# Nanobody design against a cyanobacterial anti-sigma regulatory factor

A proline in a loop beside a run of β-strands marks this site on an anti-sigma regulatory factor from Cyanophyceae. The binder is a nanobody (VHH).

Target sequence: MTQSHRLQVNTNLEELAQILDWFNSHYQEKLTRSVLIKSQTILAEAFTNAVRHAHRDKRTETPIEIVVYLHPDQIELQVWDFGPEFDWEQQLKQVQEADPVNAEASGGRGIYLIARLADRFRYYRTPDERNCLQMINDFRTEPVSGQESGIRSQPSQSVSRQEPGVRSQH

Starting nanobody: QVQLQESGGGLVQAGGSLRLSCAASGNTFSIGAMGWYRQAPGKEREFVAGIGGGGTTYADSVKGRFTISRDNAKNTVYLQMNSLKPEDTAVYYCAAFHATEFKNYWGQGTQVTVSS

Predicted starting complex, target first:
Amino acid sequence: MTQSHRLQVNTNLEELAQILDWFNSHYQEKLTRSVLIKSQTILAEAFTNAVRHAHRDKRTETPIEIVVYLHPDQIELQVWDFGPEFDWEQQLKQVQEADPVNAEASGGRGIYLIARLADRFRYYRTPDERNCLQMINDFRTEPVSGQESGIRSQPSQSVSRQEPGVRSQH
Amino acid sequence: QVQLQESGGGLVQAGGSLRLSCAASGNTFSIGAMGWYRQAPGKEREFVAGIGGGGTTYADSVKGRFTISRDNAKNTVYLQMNSLKPEDTAVYYCAAFHATEFKNYWGQGTQVTVSS
């Protein structure tokens, strides 16, 4: 059975503590330590990107919405912002090809970390003029060598990861 | 699979009002956001109004004149258009984001014509 919870916060980095407290109150006892830590980390990075980059020209009252779905075999986190449409695929390629130190200035460290820690992610422009970043972590025991094979769905939206047969560079 | 059907378009004199409806059918449980767009002849499609978890959003050209609302029980979104201008003449399209399929769906559009 799928459970869900929603939280709406202002565009203010001080909200991060409330977000993590909210997340932990609902999910801390339902996740393994590994999935919990990865999910907390990508949630924090996604929220911080929404505040610092997507909403850099927005008023503090501009909402950021966090939606979490707890599915039977995975946790799905969504962070919704009102920022301009962003080419996540292009930015991710630039970060993956660059020295991580050199990629930090525009929020590339957060994007890099999300791409490394989420089992899958997708980014989509929604018809209410928002962006939705979806991040998914599987509940299966994660072998020391085992991320999923890099297989990701091929959505019809502007950002997608091709699905190689193994974890490989594109 | 989601189908969107717009209705309520037509011909109206400037200063008048119309109410558009967009009924969603099919797998509607996870629709996370909906919006209205319009396309005038020879122009690009442009955003009009949207509704989702973050509230409502309007294009500057329609603020104060148009109101978007949603009836979740009917899976229907509405666009109340008041104080219509000839510049509002366009085909109006409904769009919906399906959160679990992670894709947008579009309706076929309904014509709104505002005569001076």

Numbering is sequential along each chain, with no antibody scheme applied. The target's proline, Pro127, initially meets binder Ala33, Tyr37, Ala95 and Phe97. Each candidate makes substitutions in the working design, the best binder so far. All structures and binding outcomes here come from computation, and none from experiment.

## 1. Ile51 and Phe97

This candidate changes Ile51 to Val and Phe97 to Leu. Ile51 in CDR2 grazes target Asp128, while Phe97 in CDR3 rests against Trp80, Tyr124, Thr126 and Pro127.

These substitutions in the binder are expected to lower affinity sharply. No reliable pose emerges, and both are dropped. Losing the aromatic ring is a plausible cause, though Val51 may contribute.

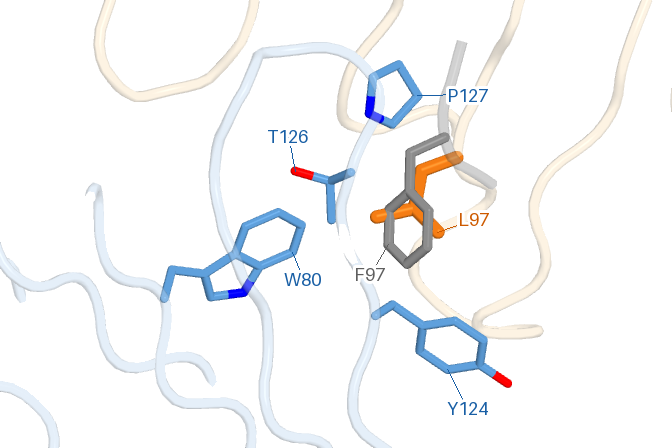
Phe97 to Leu beside target Trp80, Tyr124, Thr126 and Pro127, with the old side chain gray, the new one orange and target residues blue. Each close-up shows one of several predicted models, with close polar atoms joined by dashes; the text counts only contacts that most of the models share.

## 2. Phe29, Thr100, Lys103 and Asn104

The substitutions are Phe29 to Ser, Thr100 to Arg, Lys103 to Arg and Asn104 to Ser. Phe29 in CDR1 has no lasting target contact. In CDR3, Thr100 brushes target Arg122 and Lys103 brushes Tyr124. Asn104 lies against Tyr124, hydrogen bonding to it through the backbone and also to the backbone of Arg125.

The combination is predicted to boost affinity and becomes the working design. Ser104 gives up the Arg125 bond but adds another to Tyr124, and Arg100 reaches target His71. Ser29 and Arg103 gain no contacts. The short hydroxyl side chain and the longer arginine at 100 may both help, but neither is tested alone.

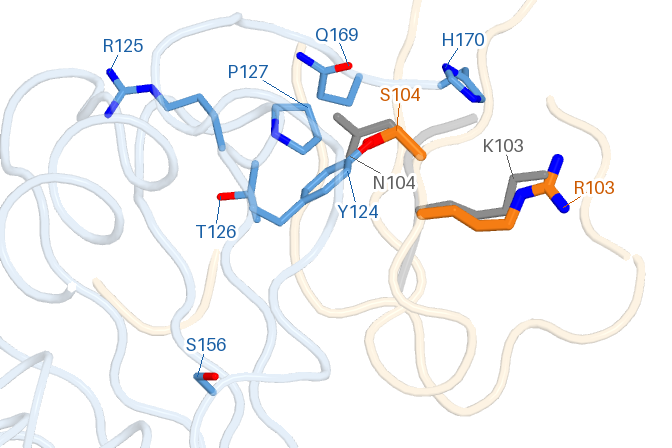
Asn104 to Ser and Lys103 to Arg, with target Tyr124, Arg125, Thr126 and Pro127.

## 3. Arg103

Arg103, which only skims target Tyr124, changes to Leu.

Leucine here strongly disfavors binding in the model, leaving no dependable pose, and Arg103 stays. So light a contact does not explain the loss. A long, charged side chain may support the conformation of CDR3.

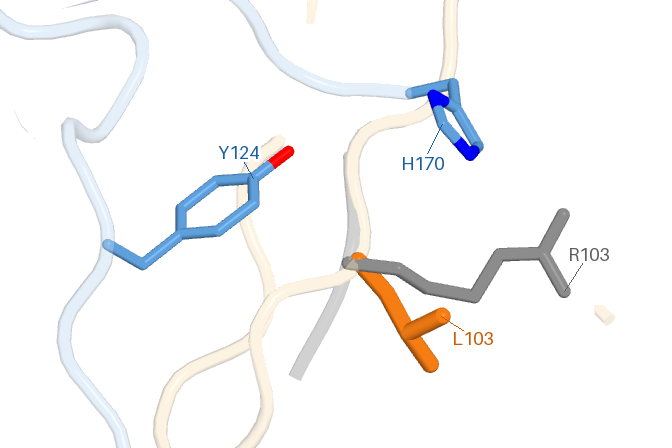
Arg103 to Leu, overlaid on the earlier pose near target Tyr124 and His170.

## 4. Gly52

Gly52 in CDR2, in faint contact with target Asp128 and Arg130, changes to Glu.

Glu52 in the binder is expected to lower affinity greatly and is set aside. The complex cannot be placed with confidence. Although glutamate could pair with Arg130, it probably lacks room and may repel Asp128.

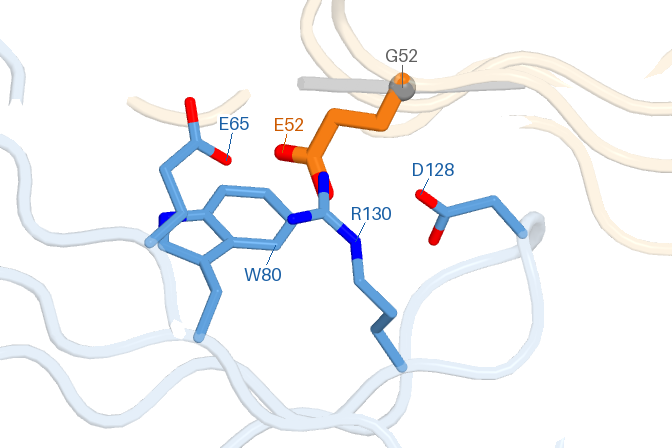
Gly52 to Glu, overlaid on the earlier pose near target Glu65, Trp80, Asp128 and Arg130.

## 5. Gly35

Gly35, at the end of CDR1, lightly touches target Pro127 and changes to Phe.

The mutation is predicted to compromise affinity severely, with no credible pose, so glycine remains. The proline probably sits too close to leave space for a side chain.

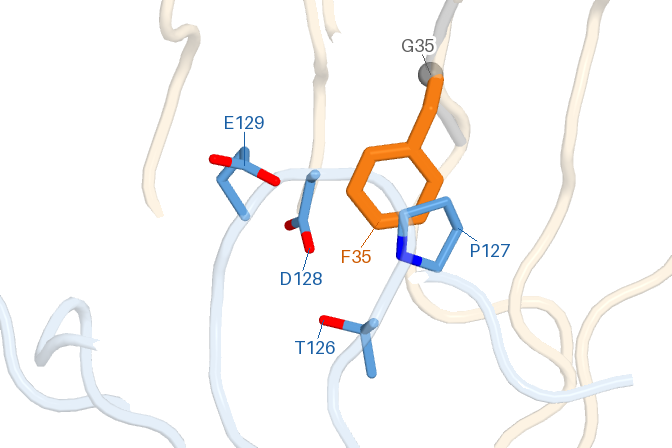
Gly35 to Phe, overlaid on the earlier pose near target Thr126, Pro127, Asp128 and Glu129.

## 6. Gly32, Gly52, Phe97 and Ala99

This candidate combines Gly32 to Pro, Gly52 to Leu, Phe97 to Tyr and Ala99 to Leu. Gly32 grazes target Trp80 and Arg130, Gly52 grazes Asp128 and Arg130, and Ala99 grazes Glu76, Gln78 and Gln134. Phe97 fills its place by Trp80 and Pro127.

Together they heavily disfavor predicted binding, and the set is discarded. With no trustworthy pose and several changes at once, the cause cannot be assigned.

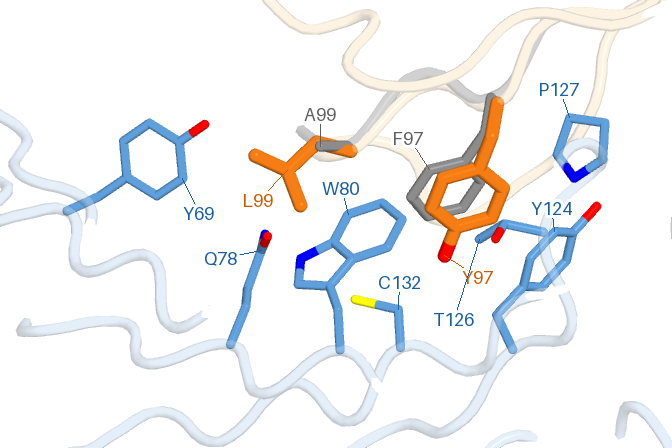
Phe97 to Tyr and Ala99 to Leu, overlaid on the earlier pose near target Gln78, Trp80, Tyr124 and Pro127.

## 7. Ala95

Ala95, at the base of CDR3, presses on target Pro127 and changes to Glu.

Glu95 in the binder is expected to lower affinity steeply and is not kept. No stable placement is found, perhaps because a larger, charged group fits poorly against the nonpolar proline ring.

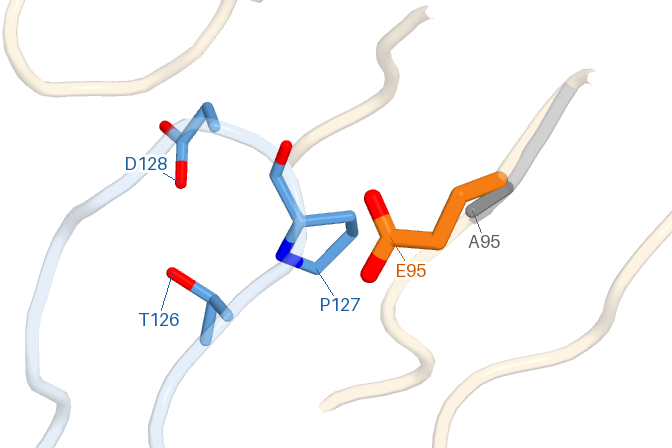
Ala95 to Glu, overlaid on the earlier pose near target Thr126, Pro127 and Asp128.

## 8. Phe97

Phe97, lying against target Trp80, Tyr124, Thr126 and Pro127, changes to Val.

The mutation severely compromises modelled affinity, and the pose becomes uncertain. Valine is hydrophobic but probably too short to span the surface that the ring covers. Phe97 stays.

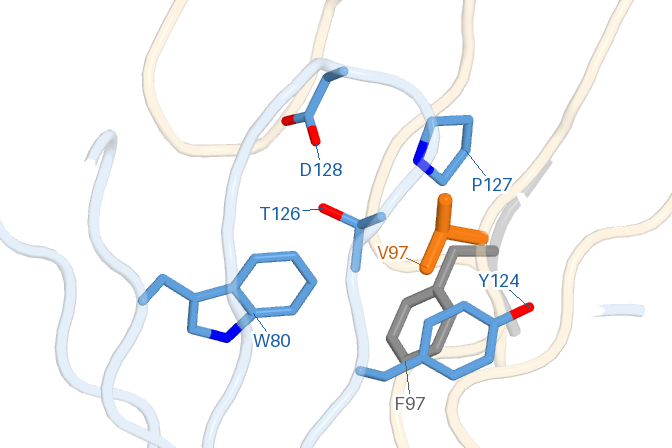
Phe97 to Val, overlaid on the earlier pose near target Trp80, Tyr124, Thr126 and Pro127.

## 9. Ile51, Gly54, Phe97 and Ser104

The substitutions are Ile51 to Arg, Gly54 to Arg, Phe97 to Arg and Ser104 to Tyr. Ile51 brushes target Asp128, and Gly54 in CDR2 skims Gln8, Pro63, Glu65, Phe82 and Arg130. Phe97 sits by Trp80 and Pro127, while Ser104 hydrogen bonds to Tyr124.

These changes within the binding region are predicted to disfavor binding strongly and are dropped. No reliable pose remains. Added charge, crowding and the loss of the Phe97 ring could each contribute.

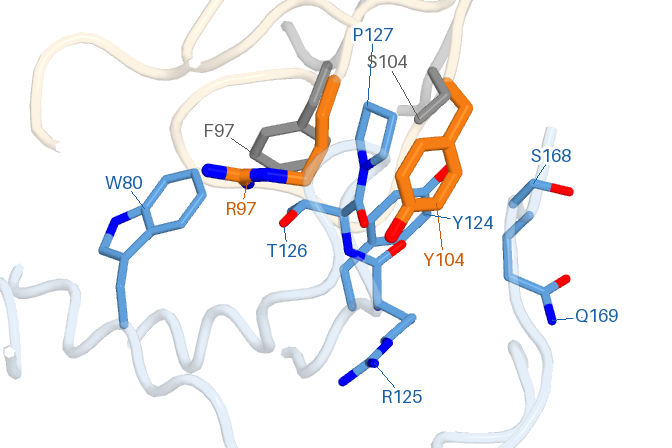
Phe97 to Arg and Ser104 to Tyr, overlaid on the earlier pose near target Trp80, Tyr124, Arg125 and Pro127.

## 10. Gly50 and Arg103

Gly50 changes to Asn and Arg103 to Thr. Gly50 in CDR2 grazes target Asp128, and Arg103 grazes Tyr124.

The pair is expected to lower affinity greatly, gives no convincing pose and is discarded. Asparagine may crowd the target loop, but replacing Arg103 was enough for a large predicted loss in candidate 3.

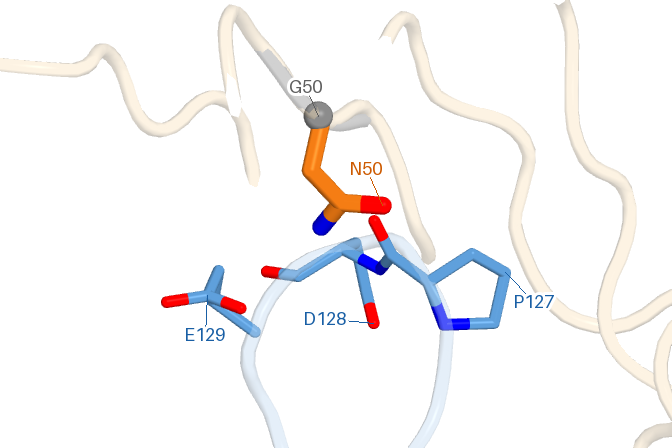
Gly50 to Asn, overlaid on the earlier pose near target Pro127, Asp128 and Glu129.

## 11. Phe97

Phe97 changes to Tyr, adding a hydroxyl to the ring that meets target Trp80, Tyr124, Thr126 and Pro127.

The mutation is predicted to compromise affinity badly, so phenylalanine stays. Tyrosine retains those contacts and also reaches Cys132, so the contacts alone do not explain the loss. Burying a hydroxyl without a hydrogen-bond partner may be the cost.

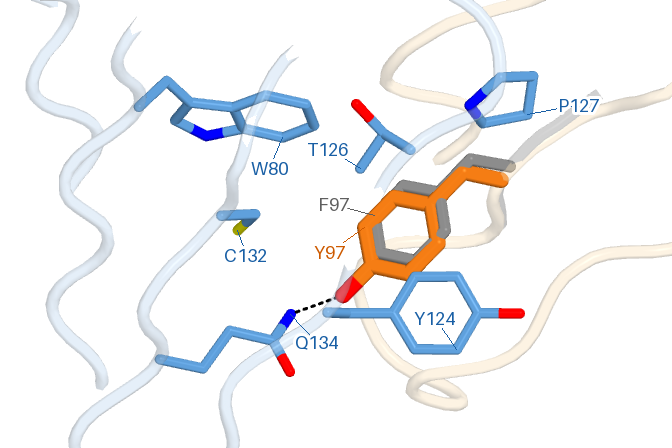
Phe97 to Tyr, with target Trp80, Tyr124, Thr126, Pro127 and Cys132.

## 12. Ala33 and Gly54

This candidate changes Ala33 to Pro and Gly54 to Val. Ala33 in CDR1 now rests on target Trp80 and Asp128, while Gly54 only skims Gln8, Pro63, Glu65, Phe82 and Arg130.

The pair favors binding in the model and joins the working design. Pro33 keeps alanine's contacts, and Val54 packs against the patch that glycine skimmed. Valine plausibly fills a gap by Pro63 and Phe82, and proline may stiffen CDR1, but their shares are unknown.

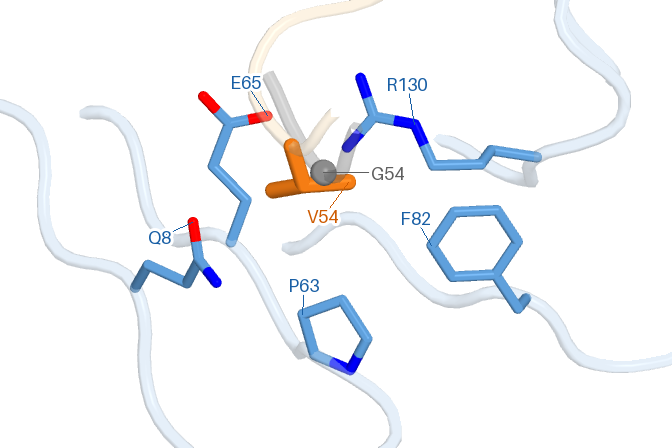
Gly54 to Val, with target Gln8, Pro63, Glu65, Phe82 and Arg130.

## 13. Phe97

Phe97, still against target Trp80, Tyr124, Thr126 and Pro127, changes to Ile.

Ile97 in the binder is expected to lower affinity sharply, yields no dependable pose and is dropped. Taken with valine and tyrosine, this suggests a need for a flat, wholly nonpolar ring.

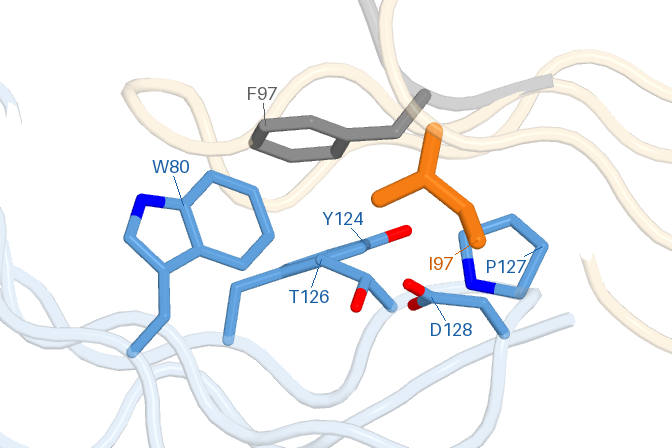
Phe97 to Ile, overlaid on the earlier pose near target Trp80, Tyr124, Thr126 and Pro127.

## 14. Gly35

Gly35, in light contact with target Pro127, changes to Ser.

The mutation greatly compromises predicted affinity and is not adopted. Serine packs against Pro127 and hydrogen bonds to its backbone, contacts that do not account for the decline. Even a small side chain may keep the loop from seating fully.

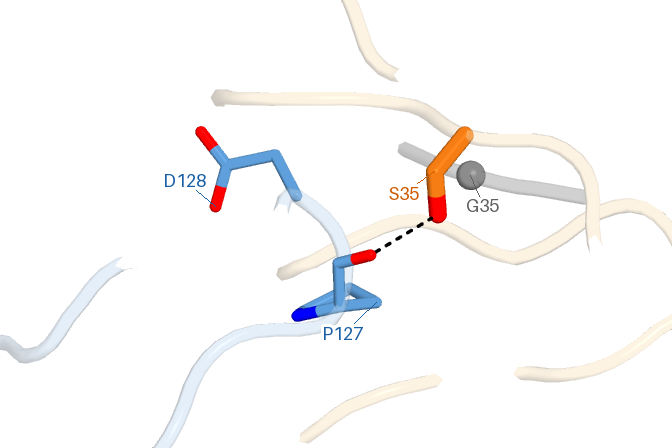
Gly35 to Ser, with target Pro127 and Asp128.

## 15. Pro33

Pro33, which lies against target Trp80 and Asp128, changes to Lys.

Lysine at this position is predicted to disfavor binding strongly, and no credible pose is found. Despite the nearby aspartate, the spot seems to suit compact nonpolar residues such as alanine and proline. Pro33 stays.

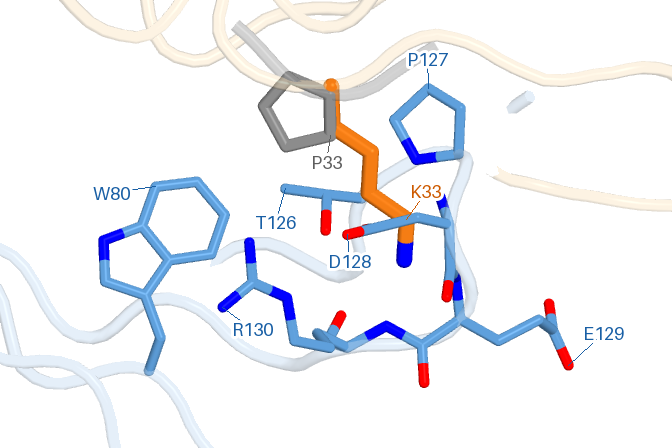
Pro33 to Lys, overlaid on the earlier pose near target Trp80, Asp128 and Arg130.

## 16. Gly50 and Gly53

In CDR2, Gly50 changes to Phe and Gly53 to Leu. Gly50 brushes target Pro127 and Asp128, and Gly53 brushes Gln8, Glu65 and Arg130.

These substitutions are expected to lower affinity steeply and are set aside. The binder has no reliable placement. Either side chain could crowd the interface or distort this glycine-rich loop.

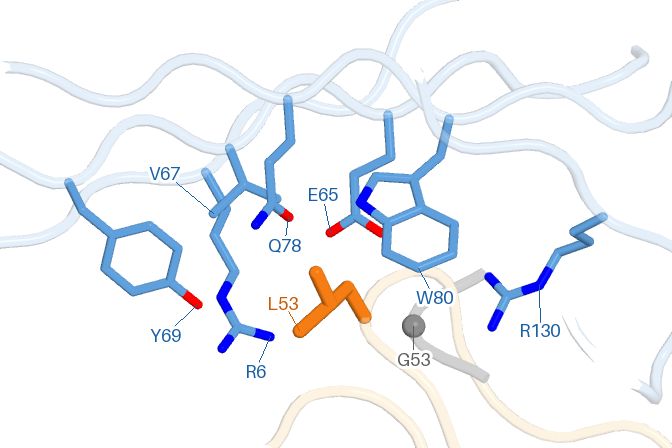
Gly53 to Leu, with target Arg6, Glu65, Trp80 and Arg130.

## 17. Gly35 and Ala95

Gly35 changes to Asn and Ala95 to Trp. Both border target Pro127, the glycine lightly and the alanine more closely.

The double mutation is predicted to compromise affinity severely, leaves the pose unresolved and is discarded. The effects cannot be separated, but both add bulk where earlier candidates suggest little room.

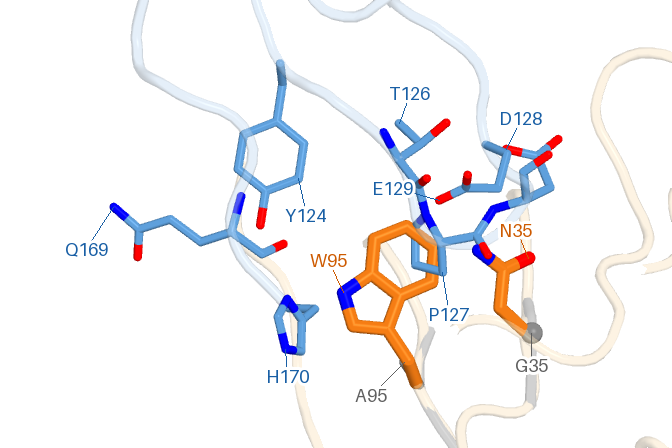
Ala95 to Trp and Gly35 to Asn, overlaid on the earlier pose near target Thr126, Pro127 and Asp128.

## 18. Ala99

Ala99 in CDR3, grazing target Glu76 and Gln134, changes to Leu.

Leucine here favors predicted binding and is carried forward. It packs against target Trp80, and binder Pro33 gains contact with Thr126. The longer nonpolar side chain probably covers more of the indole ring. This suggests that the loss in candidate 6 came from the accompanying substitutions.

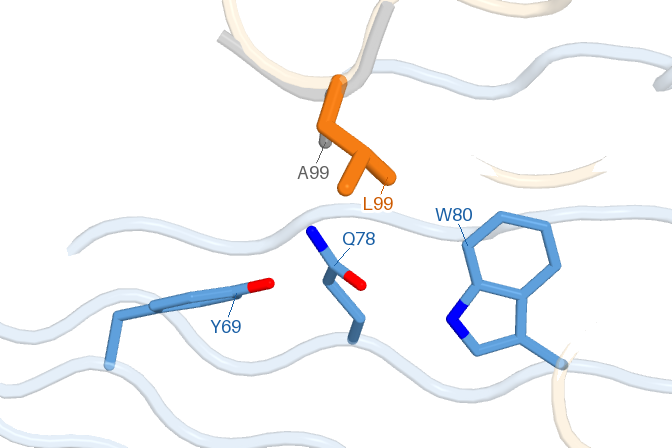
Ala99 to Leu, with target Tyr69, Gln78 and Trp80.

## The resulting design

Candidate 18 is the best overall, with a confidently modelled interface and far better predicted binding than the start. It carries Phe29 to Ser, Ala33 to Pro, Gly54 to Val, Ala99 to Leu, Thr100 to Arg, Lys103 to Arg and Asn104 to Ser.

Final nanobody: QVQLQESGGGLVQAGGSLRLSCAASGNTSSIGPMGWYRQAPGKEREFVAGIGGVGTTYADSVKGRFTISRDNAKNTVYLQMNSLKPEDTAVYYCAAFHLREFRSYWGQGTQVTVSS

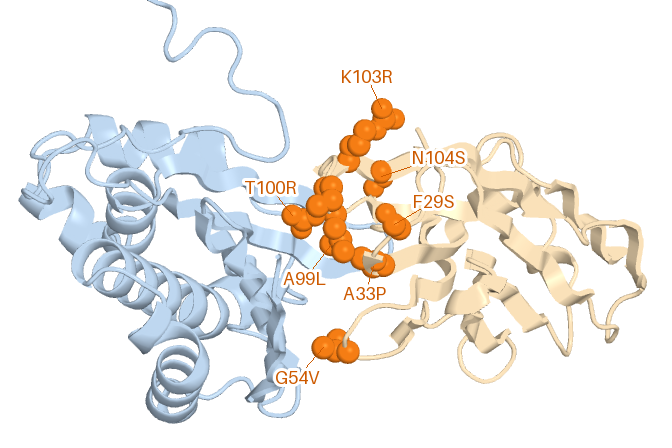
The whole final complex, with the target pale blue, the binder pale orange and side chains that differ from the start as orange spheres.

## What the target wants

The predictions favor a close fit around target Pro127, with binder Gly35 and Ala95 left small. Framework Tyr37 hydrogen bonds to the proline's backbone and to Glu129, and Phe47 lies against Asp128 and Glu129. In CDR3, Phe102 covers target Arg122, Tyr123, Tyr124, Cys132 and Gln134. None of those three aromatics is varied here.

On the strands, the models favor nonpolar packing: phenylalanine at 97, with Leu99 and a compact Pro33 beside it on target Trp80, and Val54 by Pro63 and Phe82. Polar support comes from Ser104, bonded to target Tyr124, and Arg100, which forms a salt bridge with Glu76 in the final model. The residues at 33, 54, 100 and 104 enter alongside other changes, so their individual value is less certain.

The predictions argue against replacing Phe97, even with tyrosine, and against enlarging Gly35, charging positions 33, 52 or 95, or trading Arg103 for leucine. Larger residues at 32, 50 and 53 also score poorly, though only in combinations. An added contact or hydrogen bond is no guarantee of better predicted binding at this site.